# Antibody substitutions against an acyl carrier protein

Our target is an acyl carrier protein from Streptomycetaceae: MTDQQQPAPAIHPRLRDLLVHELRIEPDALNPTSTLAAIGLDSLAEVELSVLLTEEFGTPVTEDQITGLHTLENLNRFFISTSQEG

Our starting antibody Fv, numbered sequentially along each chain (H: marks heavy, L: light, and target residues go unprefixed): VH: QVQLVQSGAEVKKPGASVKVSCKASGYTFTKTYMHWVRQAPGQGLEYMGWINPKDGETNYAQKFQGRVTMTRDTSISTVYMEVRRLRSDDTAVYYCATLAFPGLVWGQGTLVTVSS VL: DIVMTQSPSSLSASVGDRVTITCRASQNFDGLLHWYQHEPGKAPKLLIYAADNLEGGVTSRFSGSGSGTDFTLTISTLQPEDFATYYCLQADSSSVTFGGGTKVDIK

Computed backbone of the complex, before any changes:
């Protein structure tokens, strides 16, 4: 059985900025395969992130939707796909 | 909540034009692209192109170049999609869609029937 | 350009059957893979987002799996309301890429 995982895209610079500077997540904790909980994104921080992302993209983002992404990689992929240009 | 409401069904003759509207609400209209997708009877979804409501920039799929025009009116948060020189194979349901977490939010669709 | 290839293009199944639909992307992409259910005359309905996350209000008979270029949608026990066309779809701000669809019909 070959379990070959494709490389995750690099964390978007703007997303990194939001996580580190707005939510005070340690830069060294930002591993793509980590769960959002494991990088330090507790339930309060997920609420704060939902507000920041709603403002960033102009469309509603809820805490439950962020929770559903589960990993930093999924959050990053969402961010990349929704970004129009930095 | 993000909502896209489209104009009503249209019946057209070959050679005519049709203009479908898509009114957006529940989000910042100028921050997301509006996409148009159609589905002919018995066929799959077919991508038509996008408009950026911020500046009016457009990009059309090659099949539709020269026949499709998309415009917007930011004062009423509305996008318009026009198909010119209609043919019978343009009969389809036309959808507007915008990216809003976690994926696309779609309008209800507009049936355009082209018949002689 | 990314091409999404769905298999099968159509299938006939009975109520109670387990149905499996696949989607293969021609190359890696940075976005998230979603699954939509589409009934003619209605807007497409989101079922699964980010490959394997069930959308709120969607029955747990639907599940998704896969990563990279290979993805699967499964309907564990097909019900009468599940006869529809299913699409895998990837979108970013400037593009929407979707498969050819899989029509699930009554046997």
């Amino acid at each position: 059985m070959t379990d070959q995982q494709q490389p995750a895209p690099a964390i978007h610079p703007r997303l990194r900025d939001l996580l580190v500077h707005e939510l005070r997540i340690e830069p060294d904790a930002l591993n793509p395969t980590s769960t959002l909980a494991a990088i330090g994104l507790d339930s309060l921080a997920e609420v704060e992130l939902s507000v920041l992302l709603t403002e960033e993209f102009g469309t509603p983002v809820t805490e439950d939707q962020i929770t559903g992404l589960h990993t930093l990689e999924n959050l990053n992929r969402f961010f990349i796909s929704t970004s129009q240009e930095g | 909540q993000v909502q896209l409401v489209q104009s009503g069904a249209e019946v057209k003759k070959p050679g005519a034009s049709v203009k479908v509207s898509c009114k957006a609400s529940g989000y910042t209209f100028t921050k997301t692209y509006m996409h148009w997708v159609r589905q002919a009877p018995g066929q799959g979804l077919e991508y038509m192109g996008w408009i950026n409501p911020k500046d009016g920039e457009t990009n059309y799929a090659q099949k539709f170049q020269g026949r499709v025009t998309m415009t917007r009116d930011t004062s009423i948060s509305t996008v318009y999609m026009e198909v010119r020189r209609l043919r019978s194979d343009d009969t389809a349901v036309y959808y507007c869609a915008t990216l809003a977490f976690p994926g696309l939010v779609w309008g209800q669709g507009t049936l355009v029937t082209v018949s002689s | 350009d990314i091409v999404m290839t769905q298999s099968p293009s159509s299938l006939s199944a009975s109520v109670g059957d387990r149905v499996t639909i696949t989607c293969r992307a021609s190359q890696n992409f940075d976005g998230l893979l979603h699954w939509y259910q589409h009934e003619p005359g209605k807007a497409p309905k989101l079922l699964i987002y980010a490959a394997d996350n069930l959308e709120g209000g969607v029955t747990s008979r639907f599940s998704g799996s896969g990563s990279g270029t290979d993805f699967t949608l499964t309907i564990s026990t097909l019900q009468p309301e599940d006869f529809a066309t299913y699409y895998c779809l990837q979108a970013d701000s400037s593009s929407v890429t979707f498969g050819g669809g899989t029509k699930v019909d009554i046997k």

All structures and outcomes here are predictions, and real binding may differ.

## 1. H:Tyr27, L:Asn28 and L:Tyr49

Our first template is the starting antibody. We put glutamate in place of H:Tyr27, which contacts Thr59; isoleucine in place of L:Asn28, which hydrogen-bonds to Gln6; and tryptophan in place of L:Tyr49, beside Gly68. The design ranks lower. Tryptophan adds Gln65 and Leu69, but lost hydrogen bonds to Gln6, Gly58 and Gln65 may outweigh that.

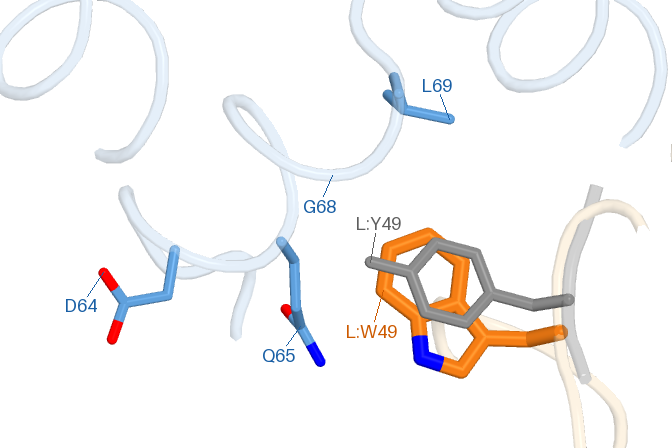
Tryptophan (orange, new) replaces L:Tyr49 (gray, old) near the target's Gln65, Gly68 and Leu69 (blue). In every panel, a dashed line is a polar contact in that particular model; the description keeps to bonds found in a majority of the models.

## 2. H:Tyr33, L:Tyr49 and L:Asn53

Now we try aspartate in place of H:Tyr33, lysine in place of L:Tyr49 and aspartate in place of L:Asn53. The originals meet Gln84, Gly68 and Gly68's backbone, respectively. This design underperforms badly in silico. Its placement is too uncertain to read contacts, though charges may be poor substitutes for aromatic packing.

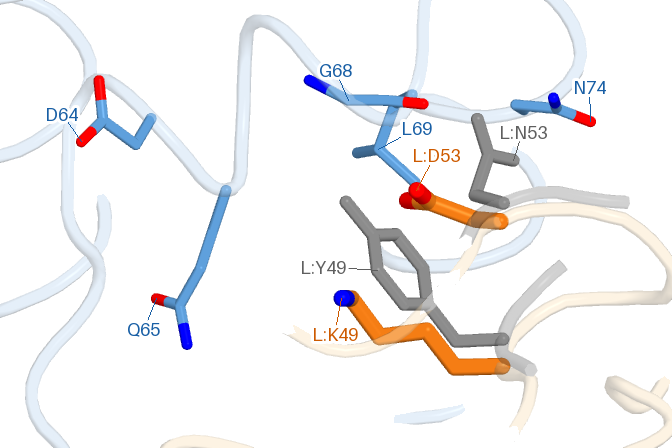
L:Lys49 and L:Asp53, overlaid on the template's pose near Gln65, Gly68 and Asn74.

## 3. H:Phe101

Consider asparagine in place of H:Phe101, whose CDR-H3 ring rests against Gln65, Leu69 and Phe78. Predicted binding is reduced. Asparagine hydrogen-bonds to Thr59 and Thr82 but leaves Leu69, so this largely hydrophobic patch probably prefers nonpolar bulk.

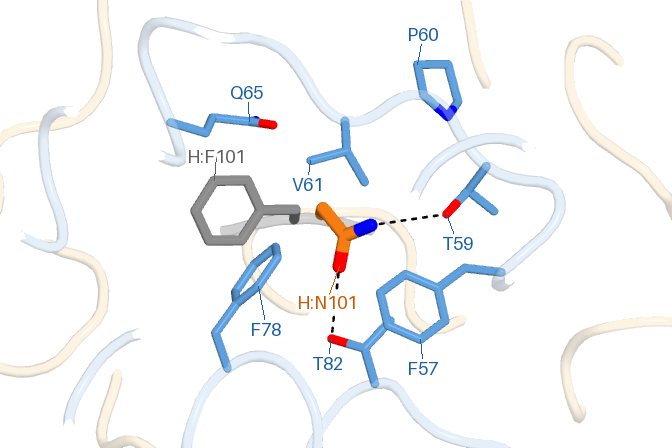
Asparagine replacing H:Phe101, near Thr59, Val61, Phe78 and Thr82.

## 4. L:Ser93

In CDR-L3 we put tyrosine in place of L:Ser93, which hydrogen-bonds to the backbones of Ser81 and Ser83 and touches Gln84. The modelled interaction gets stronger, and this becomes the template. Tyrosine keeps the Ser81 bond and lies against Ser83 and Gln84. Its broad ring apparently repays the lost Ser83 bond.

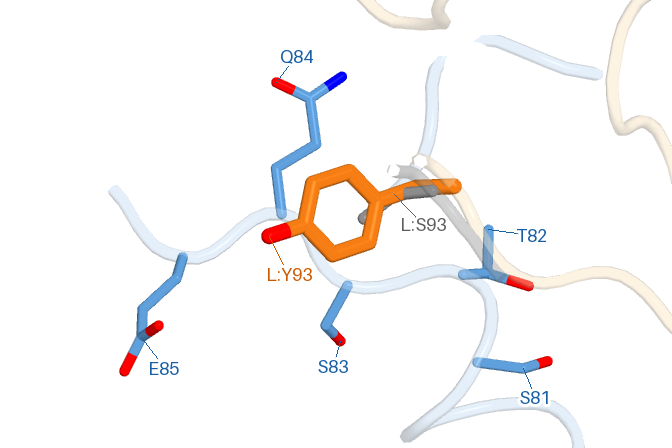
Tyrosine replacing L:Ser93, beside Ser81, Ser83 and Gln84.

## 5. L:Gly31

What about glutamate in place of L:Gly31, which grazes Arg77 and Ser81 from CDR-L1? It is expected to hurt. Glutamate only brushes Asn74, forming no salt bridge with Arg77, and L:Phe29 loses its backbone bond to that arginine. The loop may need glycine's compactness or flexibility.

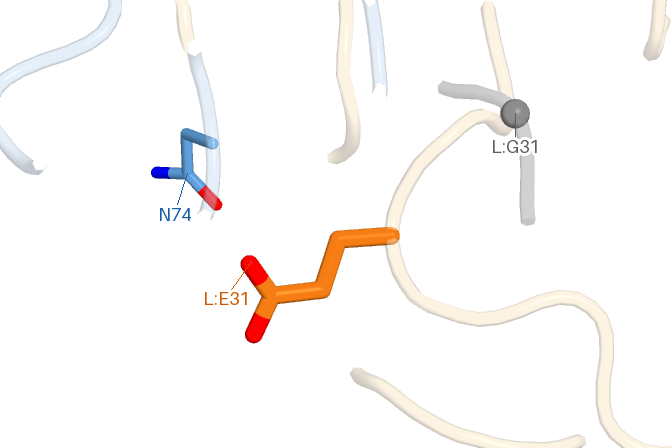
Glutamate replacing L:Gly31 near Asn74, with the old binder overlaid on the new pose.

## 6. H:Tyr27 and L:Asp92

Next come leucine in place of H:Tyr27, against Thr59, and tyrosine in place of L:Asp92, against Ser81. The pair outperforms the template in silico, and we carry both forward. Each keeps its partner, while L:Gly31 gains a backbone bond to Arg77 and L:Asn53 loses its bond to Gly68. Shedding a charge beside Ser81 may help, but neither substitution is tested alone.

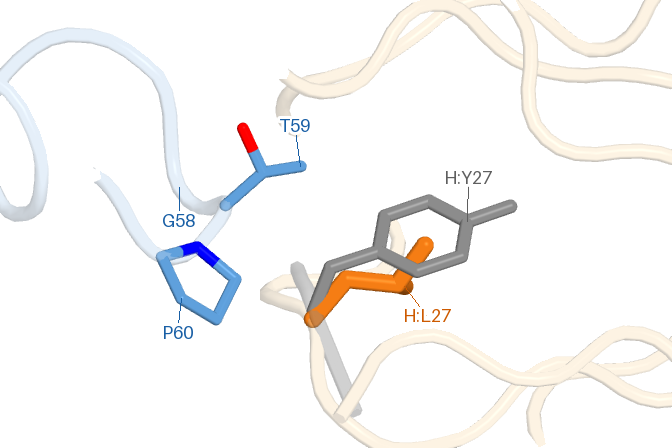
Leucine replacing H:Tyr27, near Gly58, Thr59 and Pro60.

## 7. L:Gly31 and L:Leu32

We try aspartate in place of L:Gly31, now bonded to Arg77, and alanine in place of L:Leu32, which nestles against Asn74, Arg77 and Phe78. Predicted binding is sharply reduced. Alanine makes no lasting contact, and both L:Asp30 and L:Asp31 are left without backbone bonds to Arg77. Lost packing and a disturbed loop could each contribute.

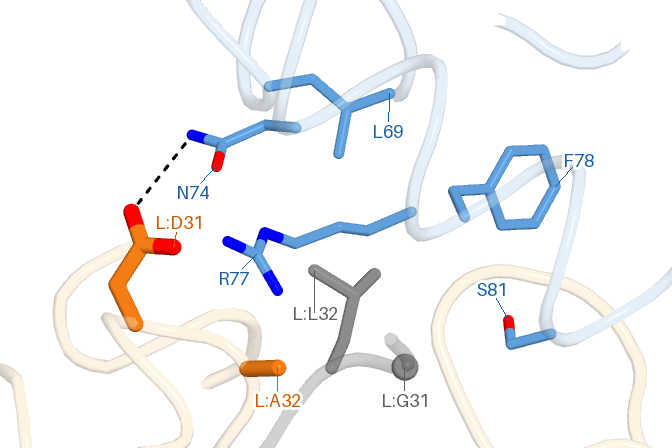
L:Asp31 and L:Ala32, near Asn74, Arg77 and Phe78.

## 8. H:Phe101, L:Asn53 and L:Ser94

Here we have leucine in place of H:Phe101, on the Leu69 and Phe78 patch; glycine in place of L:Asn53, which skims Gly68 and Asn74; and asparagine in place of L:Ser94, which has no stable partner. The design ranks higher and becomes the template. Leucine preserves the ring's contacts and adds Val61, while L:Tyr49 hydrogen-bonds to Gly68's backbone. Neither new light-chain residue holds the target. A snugger leucine is plausible, but we cannot assign credit.

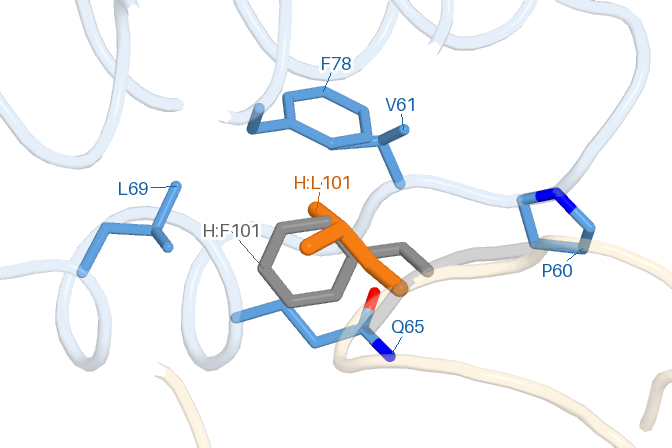
Leucine replacing H:Phe101, among Val61, Gln65, Leu69 and Phe78.

## 9. H:Lys31 and H:Ala100

Take histidine in place of H:Lys31 and leucine in place of H:Ala100. The lysine lies along Phe57 and Gly58 and hydrogen-bonds to Glu55's backbone; the alanine touches Thr59. The modelled interaction weakens. Histidine loses Glu55 and Phe57, perhaps lacking lysine's reach, and leucine finds no additional partner.

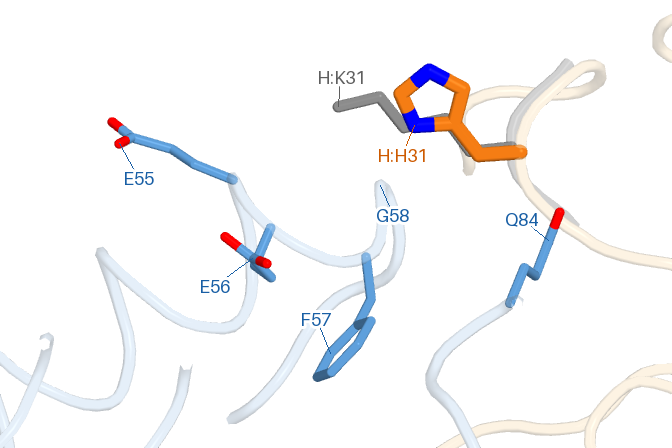
Histidine replacing H:Lys31, near Glu55, Phe57 and Gly58.

## 10. L:Ala91

Suppose we put histidine in place of L:Ala91, which only just reaches Ser81. This ranks far lower. Histidine hydrogen-bonds to Ser81's backbone, yet H:Leu101 trades Gln65 and Leu69 for Phe57 and Thr82, and L:Tyr49 loses its Gly68 bond. The added bulk seems to unseat contacts elsewhere.

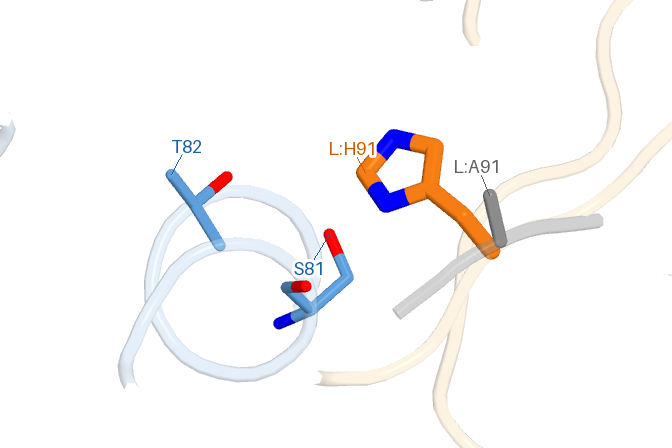
Histidine replacing L:Ala91, beside Ser81 and Thr82.

## 11. H:Leu101 and L:Asp30

We now put glycine in place of H:Leu101, on the hydrophobic patch, and arginine in place of L:Asp30, which touches Pro9 and bonds through its backbone to Arg77. Predicted binding falls steeply. The antibody docks differently, with arginine bonding to the backbones of Phe57 and Thr82. Emptying the patch and bringing positive charge toward Arg77 could both undermine the original pose.

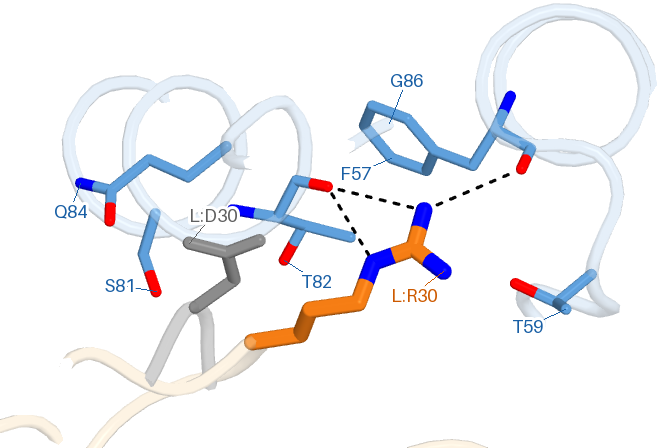
Arginine replacing L:Asp30 near Phe57 and Thr82, with the old binder overlaid on the new pose.

## 12. H:Gly26 and L:Tyr93

This design has leucine in place of H:Gly26, at the fringe of Pro60, and alanine in place of L:Tyr93, which covers Thr82, Ser83 and Gln84. It underperforms in silico. Leucine gains nothing, and alanine retains only the Ser81 backbone bond. Together with the earlier serine comparison, this suggests the ring's packing matters.

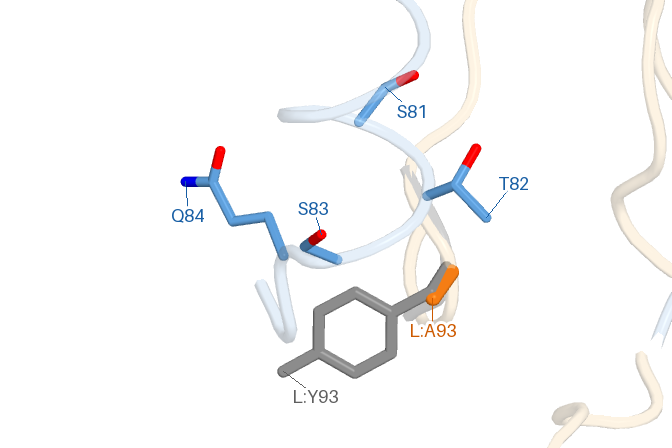
Alanine replacing L:Tyr93, beside Ser81, Thr82, Ser83 and Gln84.

## 13. H:Lys31 and H:Leu101

Let us try isoleucine in place of H:Lys31, the partner of Glu55, and valine in place of H:Leu101, which reaches Gln65 and Leu69. The modelled interaction gets much weaker. All those contacts disappear and the pose shifts, despite a new salt bridge between L:Asp30 and Arg77. Hydrophobicity alone seems insufficient: valine may simply be too short.

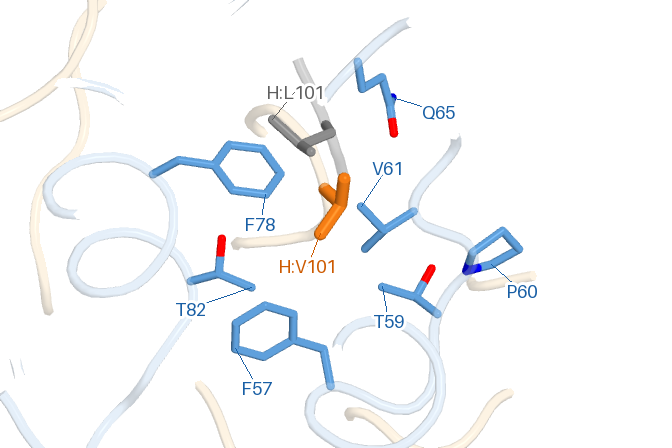
Valine replacing H:Leu101, near Thr59, Val61, Phe78 and Thr82.

## 14. H:Lys31, H:Leu99 and L:Phe29

We combine asparagine in place of H:Lys31, by Glu55 and Phe57; histidine in place of H:Leu99, against Thr82; and tryptophan in place of L:Phe29, whose backbone bonds to Arg77. The combination is expected to hurt considerably. Tryptophan keeps its bond, but asparagine retains only a backbone bond to Gln84, histidine leaves Thr82, and H:Leu101 loses Leu69. The heavy chain's looser fit may be responsible.

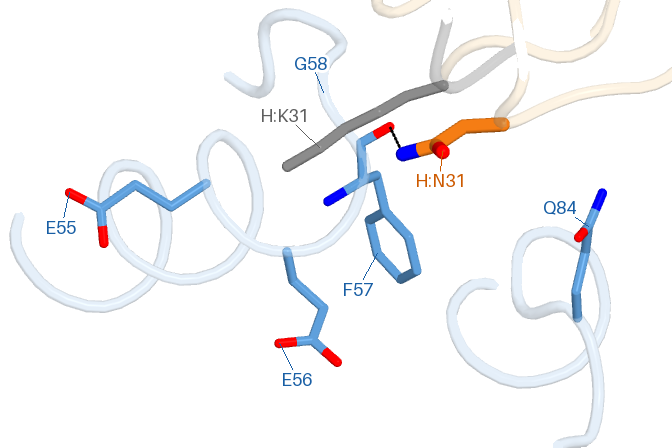
Asparagine replacing H:Lys31, near Glu55, Phe57 and Gln84.

## 15. H:Leu99, L:Asn28 and L:Asp30

Now phenylalanine goes in place of H:Leu99, threonine in place of L:Asn28 and proline in place of L:Asp30. The originals meet Thr82, Gln6, and Pro9 with Arg77, respectively. The design ranks well below the template. Of those partners only Pro9 is lost, so local contacts explain little. Elsewhere, H:Leu101 leaves Leu69 and L:Tyr49 loses its Gly68 bond, suggesting altered seating.

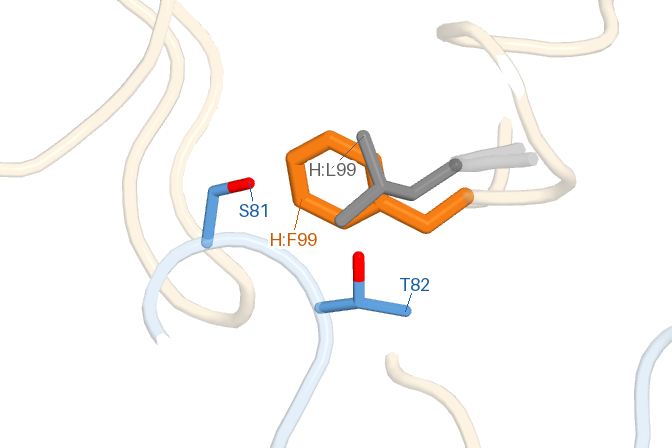
Phenylalanine replacing H:Leu99, beside Ser81 and Thr82.

## 16. L:Phe29 and L:Tyr92

We put glutamate in place of L:Phe29, backbone-bonded to Arg77, and isoleucine in place of L:Tyr92, against Ser81. Predicted binding is greatly reduced. Isoleucine still meets Ser81, but L:Glu29 and L:Asp30 lose their Arg77 bonds, and H:Leu101 leaves Gln65 and Leu69. The aromatic rings may have supported these loops' shapes.

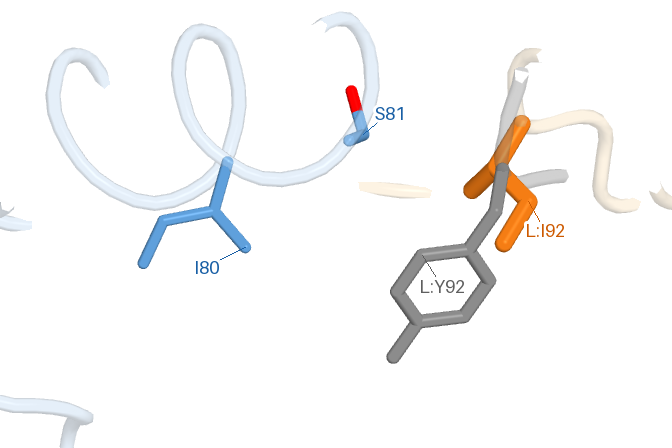
Isoleucine replacing L:Tyr92, beside Ile80 and Ser81.

## What the predictions favor

Design 8 is the best overall and ranks far above the start, with a confidently modelled interface. It carries H:Leu27, H:Leu101, L:Gly53, L:Tyr92, L:Tyr93 and L:Asn94.

Its sequence is: VH: QVQLVQSGAEVKKPGASVKVSCKASGLTFTKTYMHWVRQAPGQGLEYMGWINPKDGETNYAQKFQGRVTMTRDTSISTVYMEVRRLRSDDTAVYYCATLALPGLVWGQGTLVTVSS VL: DIVMTQSPSSLSASVGDRVTITCRASQNFDGLLHWYQHEPGKAPKLLIYAADGLEGGVTSRFSGSGSGTDFTLTISTLQPEDFATYYCLQAYYNSVTFGGGTKVDIK

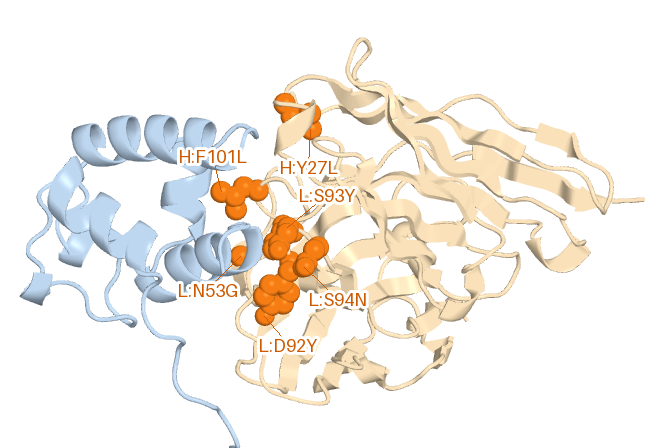
The final complex, with the target pale blue, the binder pale orange and side chains changed from the start as orange spheres.

The predictions favor a leucine-sized or larger nonpolar side chain at H:101, spanning Leu69 and Phe78, with L:Leu32 packing alongside. They favor tyrosine at L:93 over Thr82 to Gln84, the only gain traced to a single substitution. Evidence from combined substitutions also supports tyrosine at L:92, leucines at H:27 and H:99, and a long lysine at H:31 reaching Glu55's backbone.

Preserve the backbone hydrogen bonds to Gly58, Gln65, Arg77 and Ser81, and keep L:Gly31 and L:Ala91 small. Avoid short or polar side chains at H:101, and be wary of new charges: every design introducing one ranks lower. An extra hydrogen bond or salt bridge does not appear to compensate for pulling H:101 away from Leu69.